A minibinder and its variants against an Aquimarina response regulator

The starting design is a 70-residue minibinder that rests its second helix against a mostly helical patch on a response regulator from Aquimarina, possibly one domain of a larger protein.

Target sequence: MKTIRRILLVDDSEATIFFNKIILSKTGYADEILVAKNGLEALEIIKSGIIPEIIFLDINMPVMNGWKFLSEFQKLENVFRKTNIFLMLGSVLAAEDRAIADAIPEIKGFKGKMLSRVVMDTIMMEYFNEELTLI

Starting design: QDRLFNFRLVFDLPDGTTLTVTHTQPVPAAEIASYGGDEEYVEFRFYFVFVEKAFAALDRVRRRIAEAAQ

The two are predicted to dock like this:
Amino acid sequence: MKTIRRILLVDDSEATIFFNKIILSKTGYADEILVAKNGLEALEIIKSGIIPEIIFLDINMPVMNGWKFLSEFQKLENVFRKTNIFLMLGSVLAAEDRAIADAIPEIKGFKGKMLSRVVMDTIMMEYFNEELTLI
Amino acid sequence: QDRLFNFRLVFDLPDGTTLTVTHTQPVPAAEIASYGGDEEYVEFRFYFVFVEKAFAALDRVRRRIAEAAQ
Repeated sequence: MKTIRRILLVDDSEATIFFNKIILSKTGYADEILVAKNGLEALEIIKSGIIPEIIFLDINMPVMNGWKFLSEFQKLENVFRKTNIFLMLGSVLAAEDRAIADAIPEIKGFKGKMLSRVVMDTIMMEYFNEELTLI
Repeated sequence: QDRLFNFRLVFDLPDGTTLTVTHTQPVPAAEIASYGGDEEYVEFRFYFVFVEKAFAALDRVRRRIAEAAQ
């Protein structure tokens, strides 16, 4: 079974983090699970040189914070942007927001806020086969 | 007829005591059938709802403890 080094969860909901950490731990795909409670914490982790292979980014945090993280992320040098971002959504994105997300090549897909074994199996199969795509 | 799922979480509180949150969730057999009989998936979705409610209860208790410490 292949594993990756790090997954970063970015979410201000303690309940969502608790739940998703249980799922990720049970699947065993990541050696380390990092948590950021807002976009600023997530950006600080990345700027420190810790580049997770996968970021699960909840945009339902105060809308400005989630989208602000992405805006600042795009300003980083390429070495800091070698990651795969999944947007964690509670509802369908408005057309304007979808257009913004489509313009960011590191965003590889959209997932519901609740992770599962099936979702993680799919992501990891695509990751190791270099087939990550949007949705 | 109904499948019963029993959920339980225990939280340590700032005052050294614990908060236990429990819930028994009945789910009709028809609802489980609508997901292809996947009981694990159905339980999982209800567990997420339970976790959200449990943390809401925890936050309420944390606030009361903080207020009592004033």

Along that helix, the binder's Phe44, Tyr47, Phe48, Val51 and Phe55 cover a largely nonpolar surface around the target's Ala15, Phe18 and Phe19. Leu9, on the binder's first strand, also meets Phe18, and binder Arg62 forms a salt bridge with target Glu14. Every structure and binding outcome here comes from prediction, not measurement.

Q: Binder Phe55 lies against the target's Glu14, Ala15 and Phe18. Does F55L improve predicted binding over the starting design?

A: No, predicted binding declines sharply. The variant has no reliable pose, suggesting that leucine cannot stand in for the broad aromatic ring.

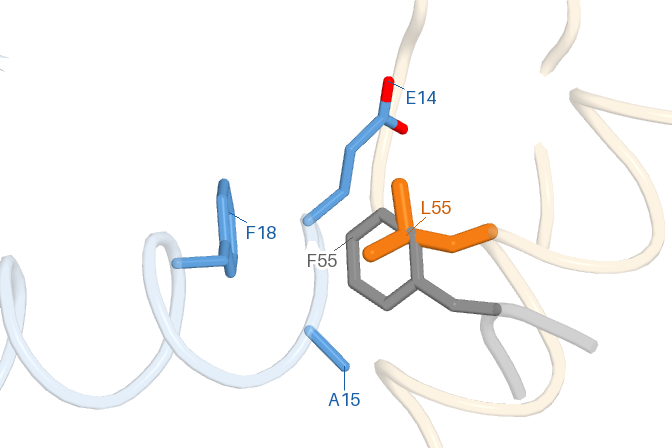
F55L beside target Glu14, Ala15 and Phe18, with the old side chain gray, the new one orange and target residues blue. In every panel, a dashed line is a polar contact in that particular model; the discussion ignores those that don't recur across predictions.

Q: Arg45, on the same binder helix, only grazes target Met114. Would R45A be worth keeping?

A: No, modelled binding declines. Alanine also grazes Met114, so the contacts do not explain the loss.

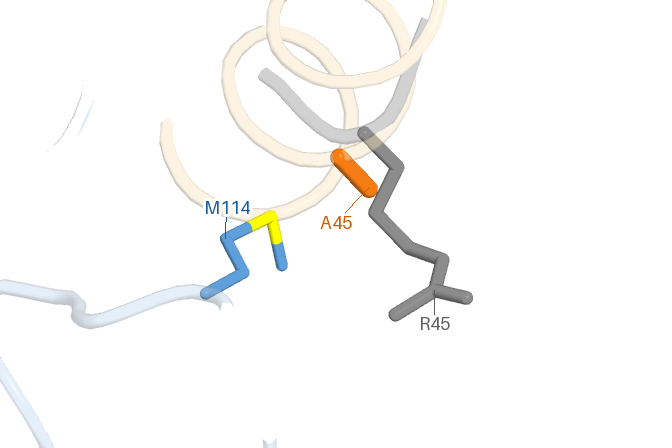
R45A near target Met114.

Q: Is binding lost with F55A, which removes the ring facing target Glu14, Ala15 and Phe18?

A: Yes, predicted binding falls steeply. No dependable pose emerges, probably because a methyl group leaves much of that patch uncovered.

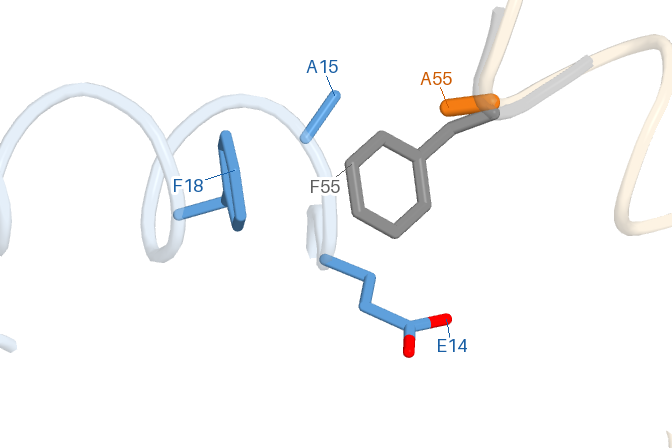
F55A laid onto the earlier pose, with target Glu14, Ala15 and Phe18.

Q: F55M trades the same ring, over Glu14, Ala15 and Phe18, for a flexible nonpolar chain. What is the binding consequence?

A: Greatly reduced binding is predicted, and the binder's placement is uncertain. Hydrophobicity alone seems insufficient here.

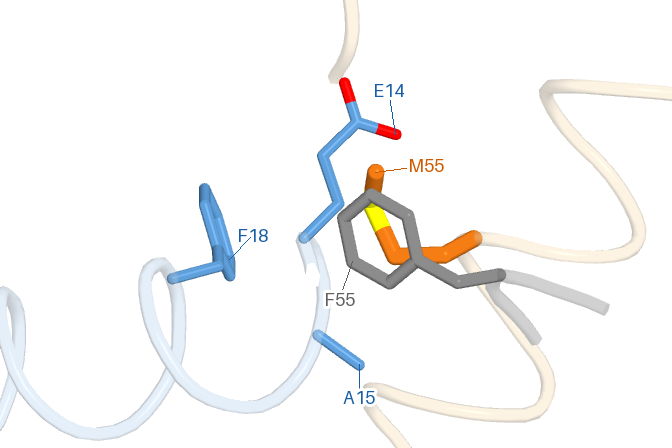
F55M beside target Glu14, Ala15 and Phe18.

Q: Does F55K, putting a positive charge where the ring meets target Glu14, Ala15 and Phe18, impair binding?

A: Yes, computed binding is severely impaired, with no settled pose. Lysine could in principle pair with Glu14, but that apparently cannot repay the lost packing.

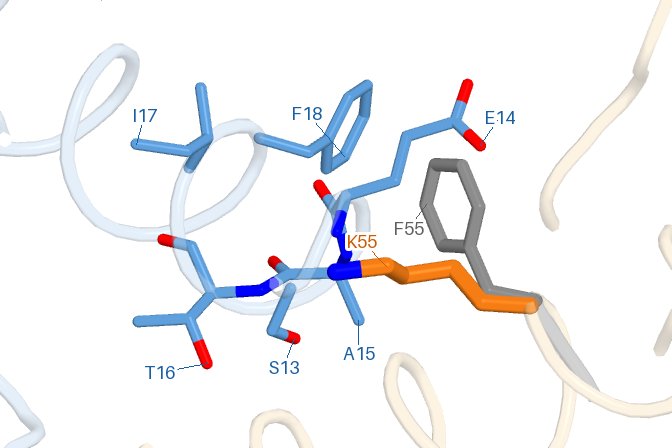
F55K laid onto the earlier pose, with target residues Ser13 through Phe18.

Q: Binder Val51 sits mid-interface against target Ala15 and Phe18. Does V51F improve on the running best?

A: No, predicted binding declines. Phe51 reaches the target's Phe18, Phe19 and Ile22 but leaves Ala15, while binder Phe48 picks up Ala15 and Thr16. The extra bulk may force a less comfortable fit despite these new contacts.

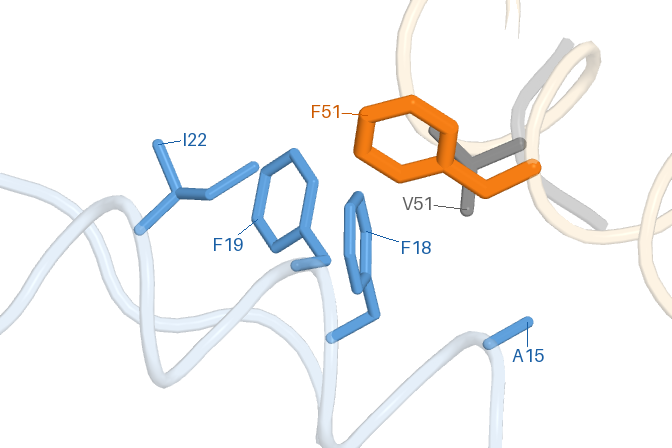
V51F among target Ala15, Phe18, Phe19 and Ile22.

Q: Binder Phe48 spans Phe19 on a target helix and Met114 on a target loop. Would F48L be worth adopting?

A: No, binding is expected to decline, and the pose becomes doubtful. Leucine may be too small to bridge the two residues.

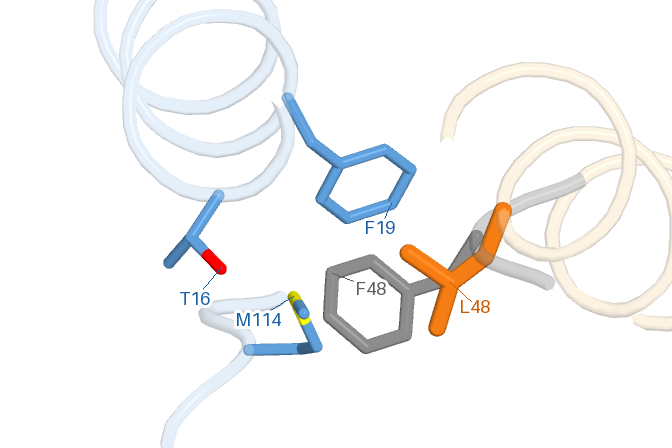
F48L with target Thr16, Phe19 and Met114.

Q: Is binding lost with R45Y, which swaps the arginine brushing target Met114 for an aromatic ring?

A: Yes, modelled binding drops heavily, leaving no trustworthy pose. Since alanine also falls short, arginine's charge or flexible reach may matter, though its faint contact does not show how.

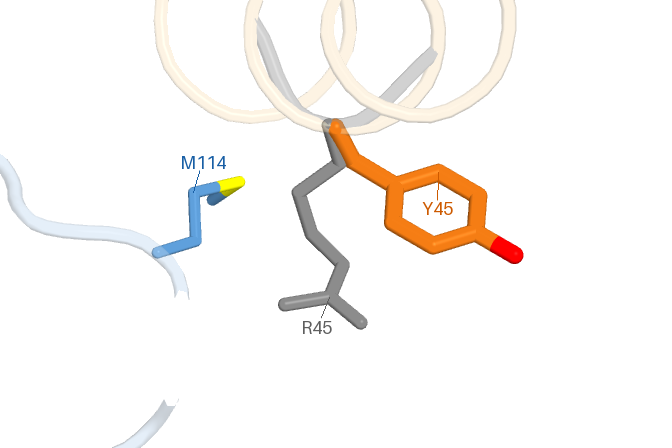
R45Y laid onto the earlier pose, near target Met114.

Q: V51N replaces the valine against target Ala15 and Phe18 with a polar residue of similar size. What follows for binding?

A: Much weaker predicted binding, with no clear placement. Burying an amide against this nonpolar surface is probably costly, and asparagine also tends to destabilize helices.

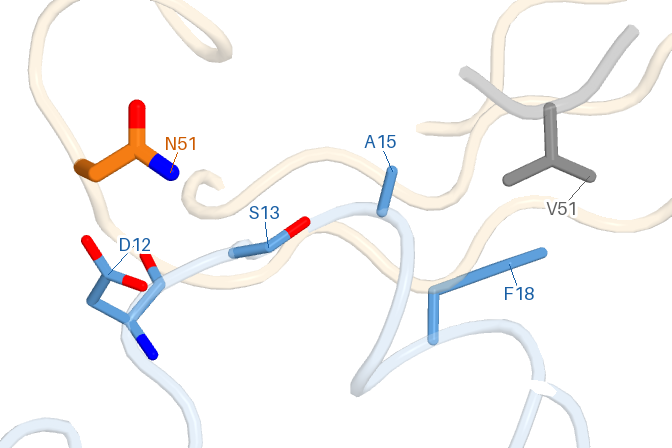
V51N laid onto the earlier pose, with target Asp12, Ser13, Ala15 and Phe18.

Q: Does F55Y, adding a hydroxyl to the ring on target Glu14, Ala15 and Phe18, impair binding?

A: Yes, predicted binding is impaired, though less than with the nonaromatic replacements. The pose is uncertain, perhaps because the hydroxyl is hard to accommodate.

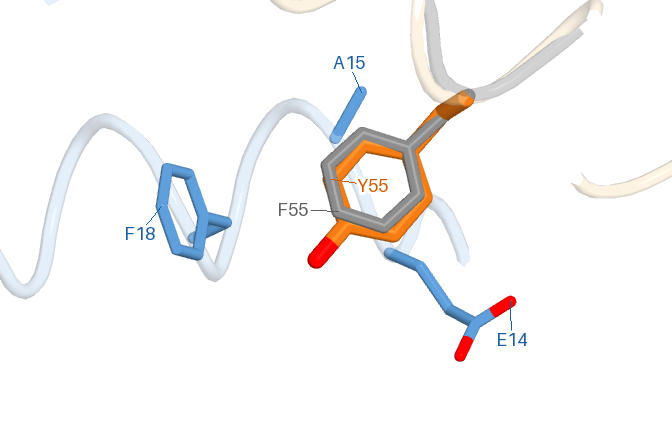
F55Y beside target Glu14, Ala15 and Phe18.

Q: F55W enlarges the ring that covers target Glu14, Ala15 and Phe18. Does it beat the running best?

A: No, computed binding declines. Trp55 keeps all three partners and hydrogen-bonds to Glu14, but binder Phe44 loses its contact with target Phe19. The larger ring may shift the helix, costing more than the hydrogen bond returns.

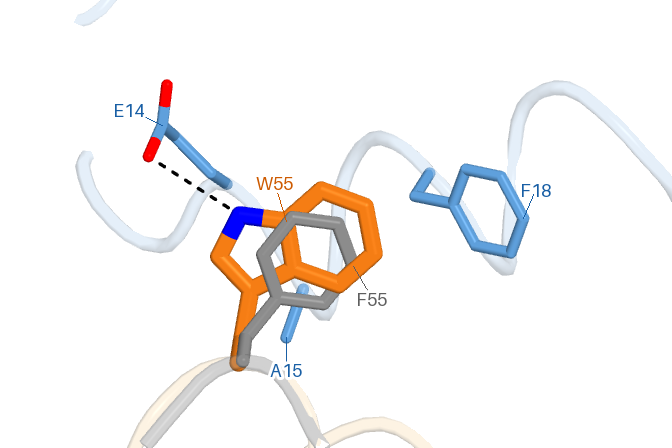
F55W beside target Glu14, Ala15 and Phe18.

Q: Would F55T, a small polar replacement for the ring against target Glu14, Ala15 and Phe18, be worth keeping?

A: No, predicted binding is far weaker, and no convincing pose appears. Threonine likely offers too little surface, and its branching suits helices poorly.

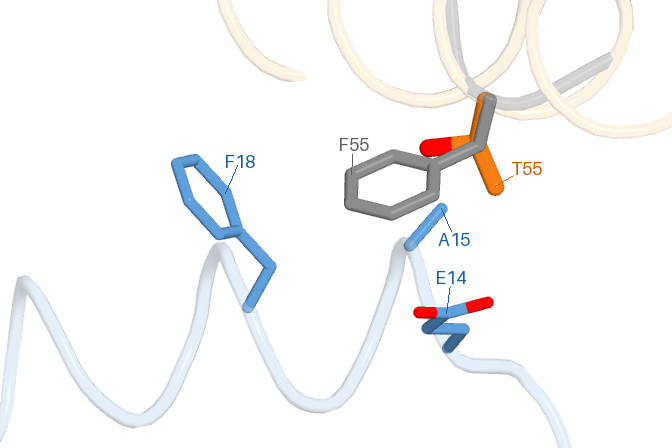
F55T laid onto the earlier pose, with target Glu14, Ala15 and Phe18.

Q: Phe44, earlier in the binder's helix, presses against target Phe19 and Ile23. Is binding lost with F44A?

A: No, a large gain is predicted, and this variant replaces the start as the running best. Ala44 only skims target Phe19 and Met114, but binder Glu40 now forms a salt bridge with target Arg117, and binder Tyr41 rests on target Ser116. The bulky ring may have been holding this end of the helix away from those partners.

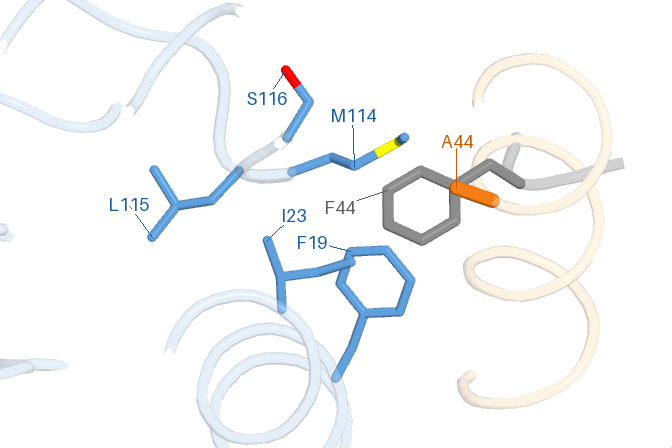
F44A with target Phe19, Ile23, Met114, Leu115 and Ser116.

Q: With F44A carried forward, V51W puts tryptophan where valine meets target Ala15 and Phe18. How does binding respond?

A: Modelled binding is greatly reduced, without a reliable pose. As with phenylalanine, the likely problem is too much bulk for the space.

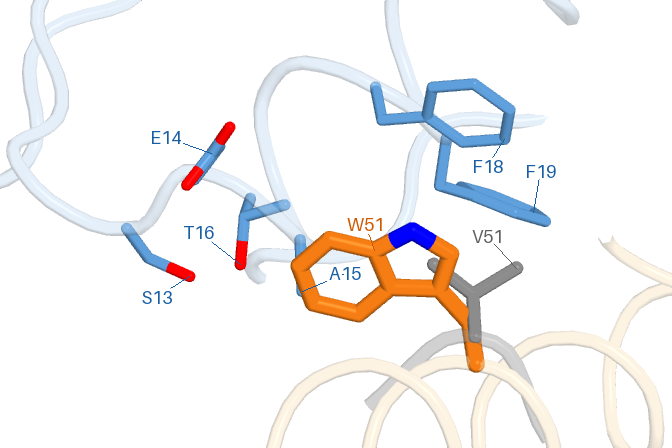
V51W laid onto the earlier pose, with target residues including Ala15, Phe18 and Phe19.

Q: Binder Tyr47 leans on target Phe19. Does Y47F, which removes its hydroxyl, impair binding?

A: No, predicted binding is about the same. Phe47 keeps Phe19 and also meets target Ile22, suggesting that the hydroxyl contributes little. The running best retains tyrosine.

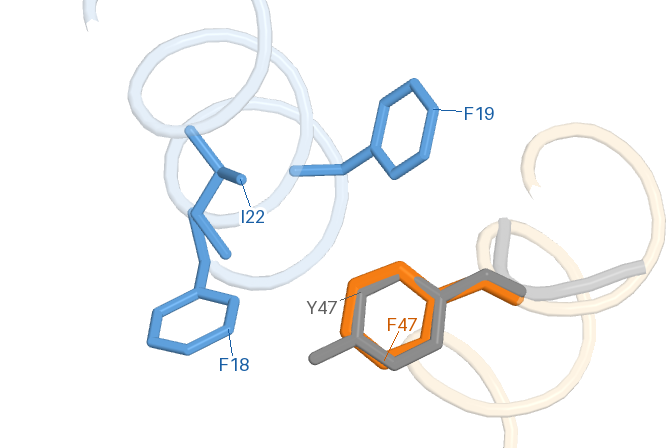
Y47F with target Phe18, Phe19 and Ile22.

Q: Glu52, on the binder's helix, makes only glancing contact with target Ala15. Does E52H improve on the running best?

A: Yes, predicted binding improves, and E52H joins F44A in the running best. His52 settles against target Ala15 and Thr16 and hydrogen-bonds to Thr16. Its ring plausibly suits this spot by offering both a packing surface and a polar partner.

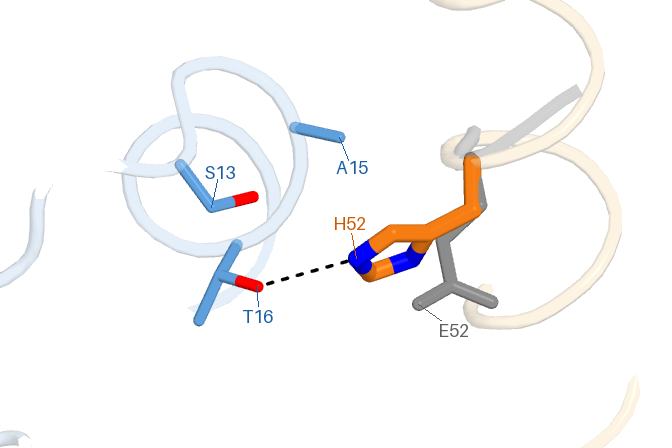
E52H with target Ser13, Ala15 and Thr16.

Q: Leu58, further along the binder's helix, has no consistent contact with the target. Would L58K be worth adding?

A: No, computed binding falls sharply and the pose is unresolved. Target contacts do not explain this, but leucine may support the binder's own fold in a way that charged lysine cannot.

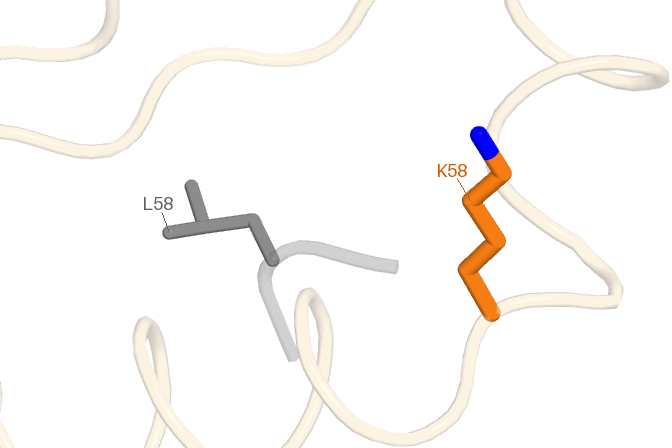
L58K laid onto the earlier pose, with no target residue close enough to draw.

The best design overall is F44A/E52H, with a confidently modelled interface and far better predicted binding than the start.

Final design: QDRLFNFRLVFDLPDGTTLTVTHTQPVPAAEIASYGGDEEYVEARFYFVFVHKAFAALDRVRRRIAEAAQ

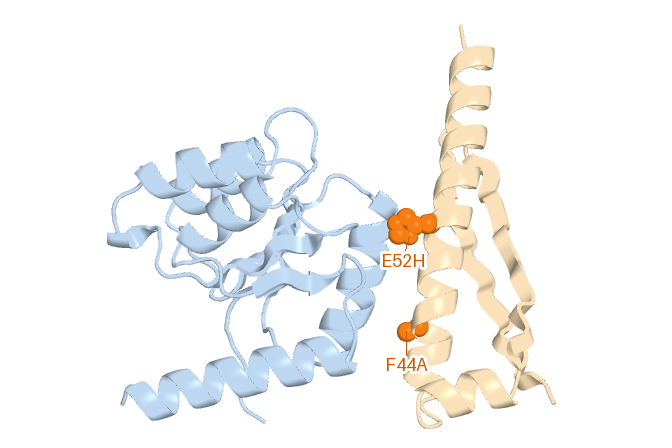
The final complex, with the target pale blue, the binder pale orange and the F44A/E52H side chains as orange spheres.

For this target, the predictions favor a helix that covers Ala15, Phe18, Phe19 and Met114 with nonpolar side chains of closely matched size. On the binder, that means phenylalanine at 55, where even other aromatics fall short, phenylalanine over leucine at 48, and compact valine at 51. Either tyrosine or phenylalanine serves at 47, and Leu9 adds contact from the strand. At 44, small alanine is strongly favored over phenylalanine, apparently because it lets its neighbors reach the target.

Around that center, the favored design pairs binder Glu40 with target Arg117, Tyr41 with Ser116, His52 with Thr16 and Arg62 with Glu14. It also keeps Arg45, which now rests on target Met114, and Leu58, despite its lack of a steady target partner. The predictions argue against giving up the ring at 55, placing a bulky or polar side chain at 51, and assuming that a residue with little target contact is free to change.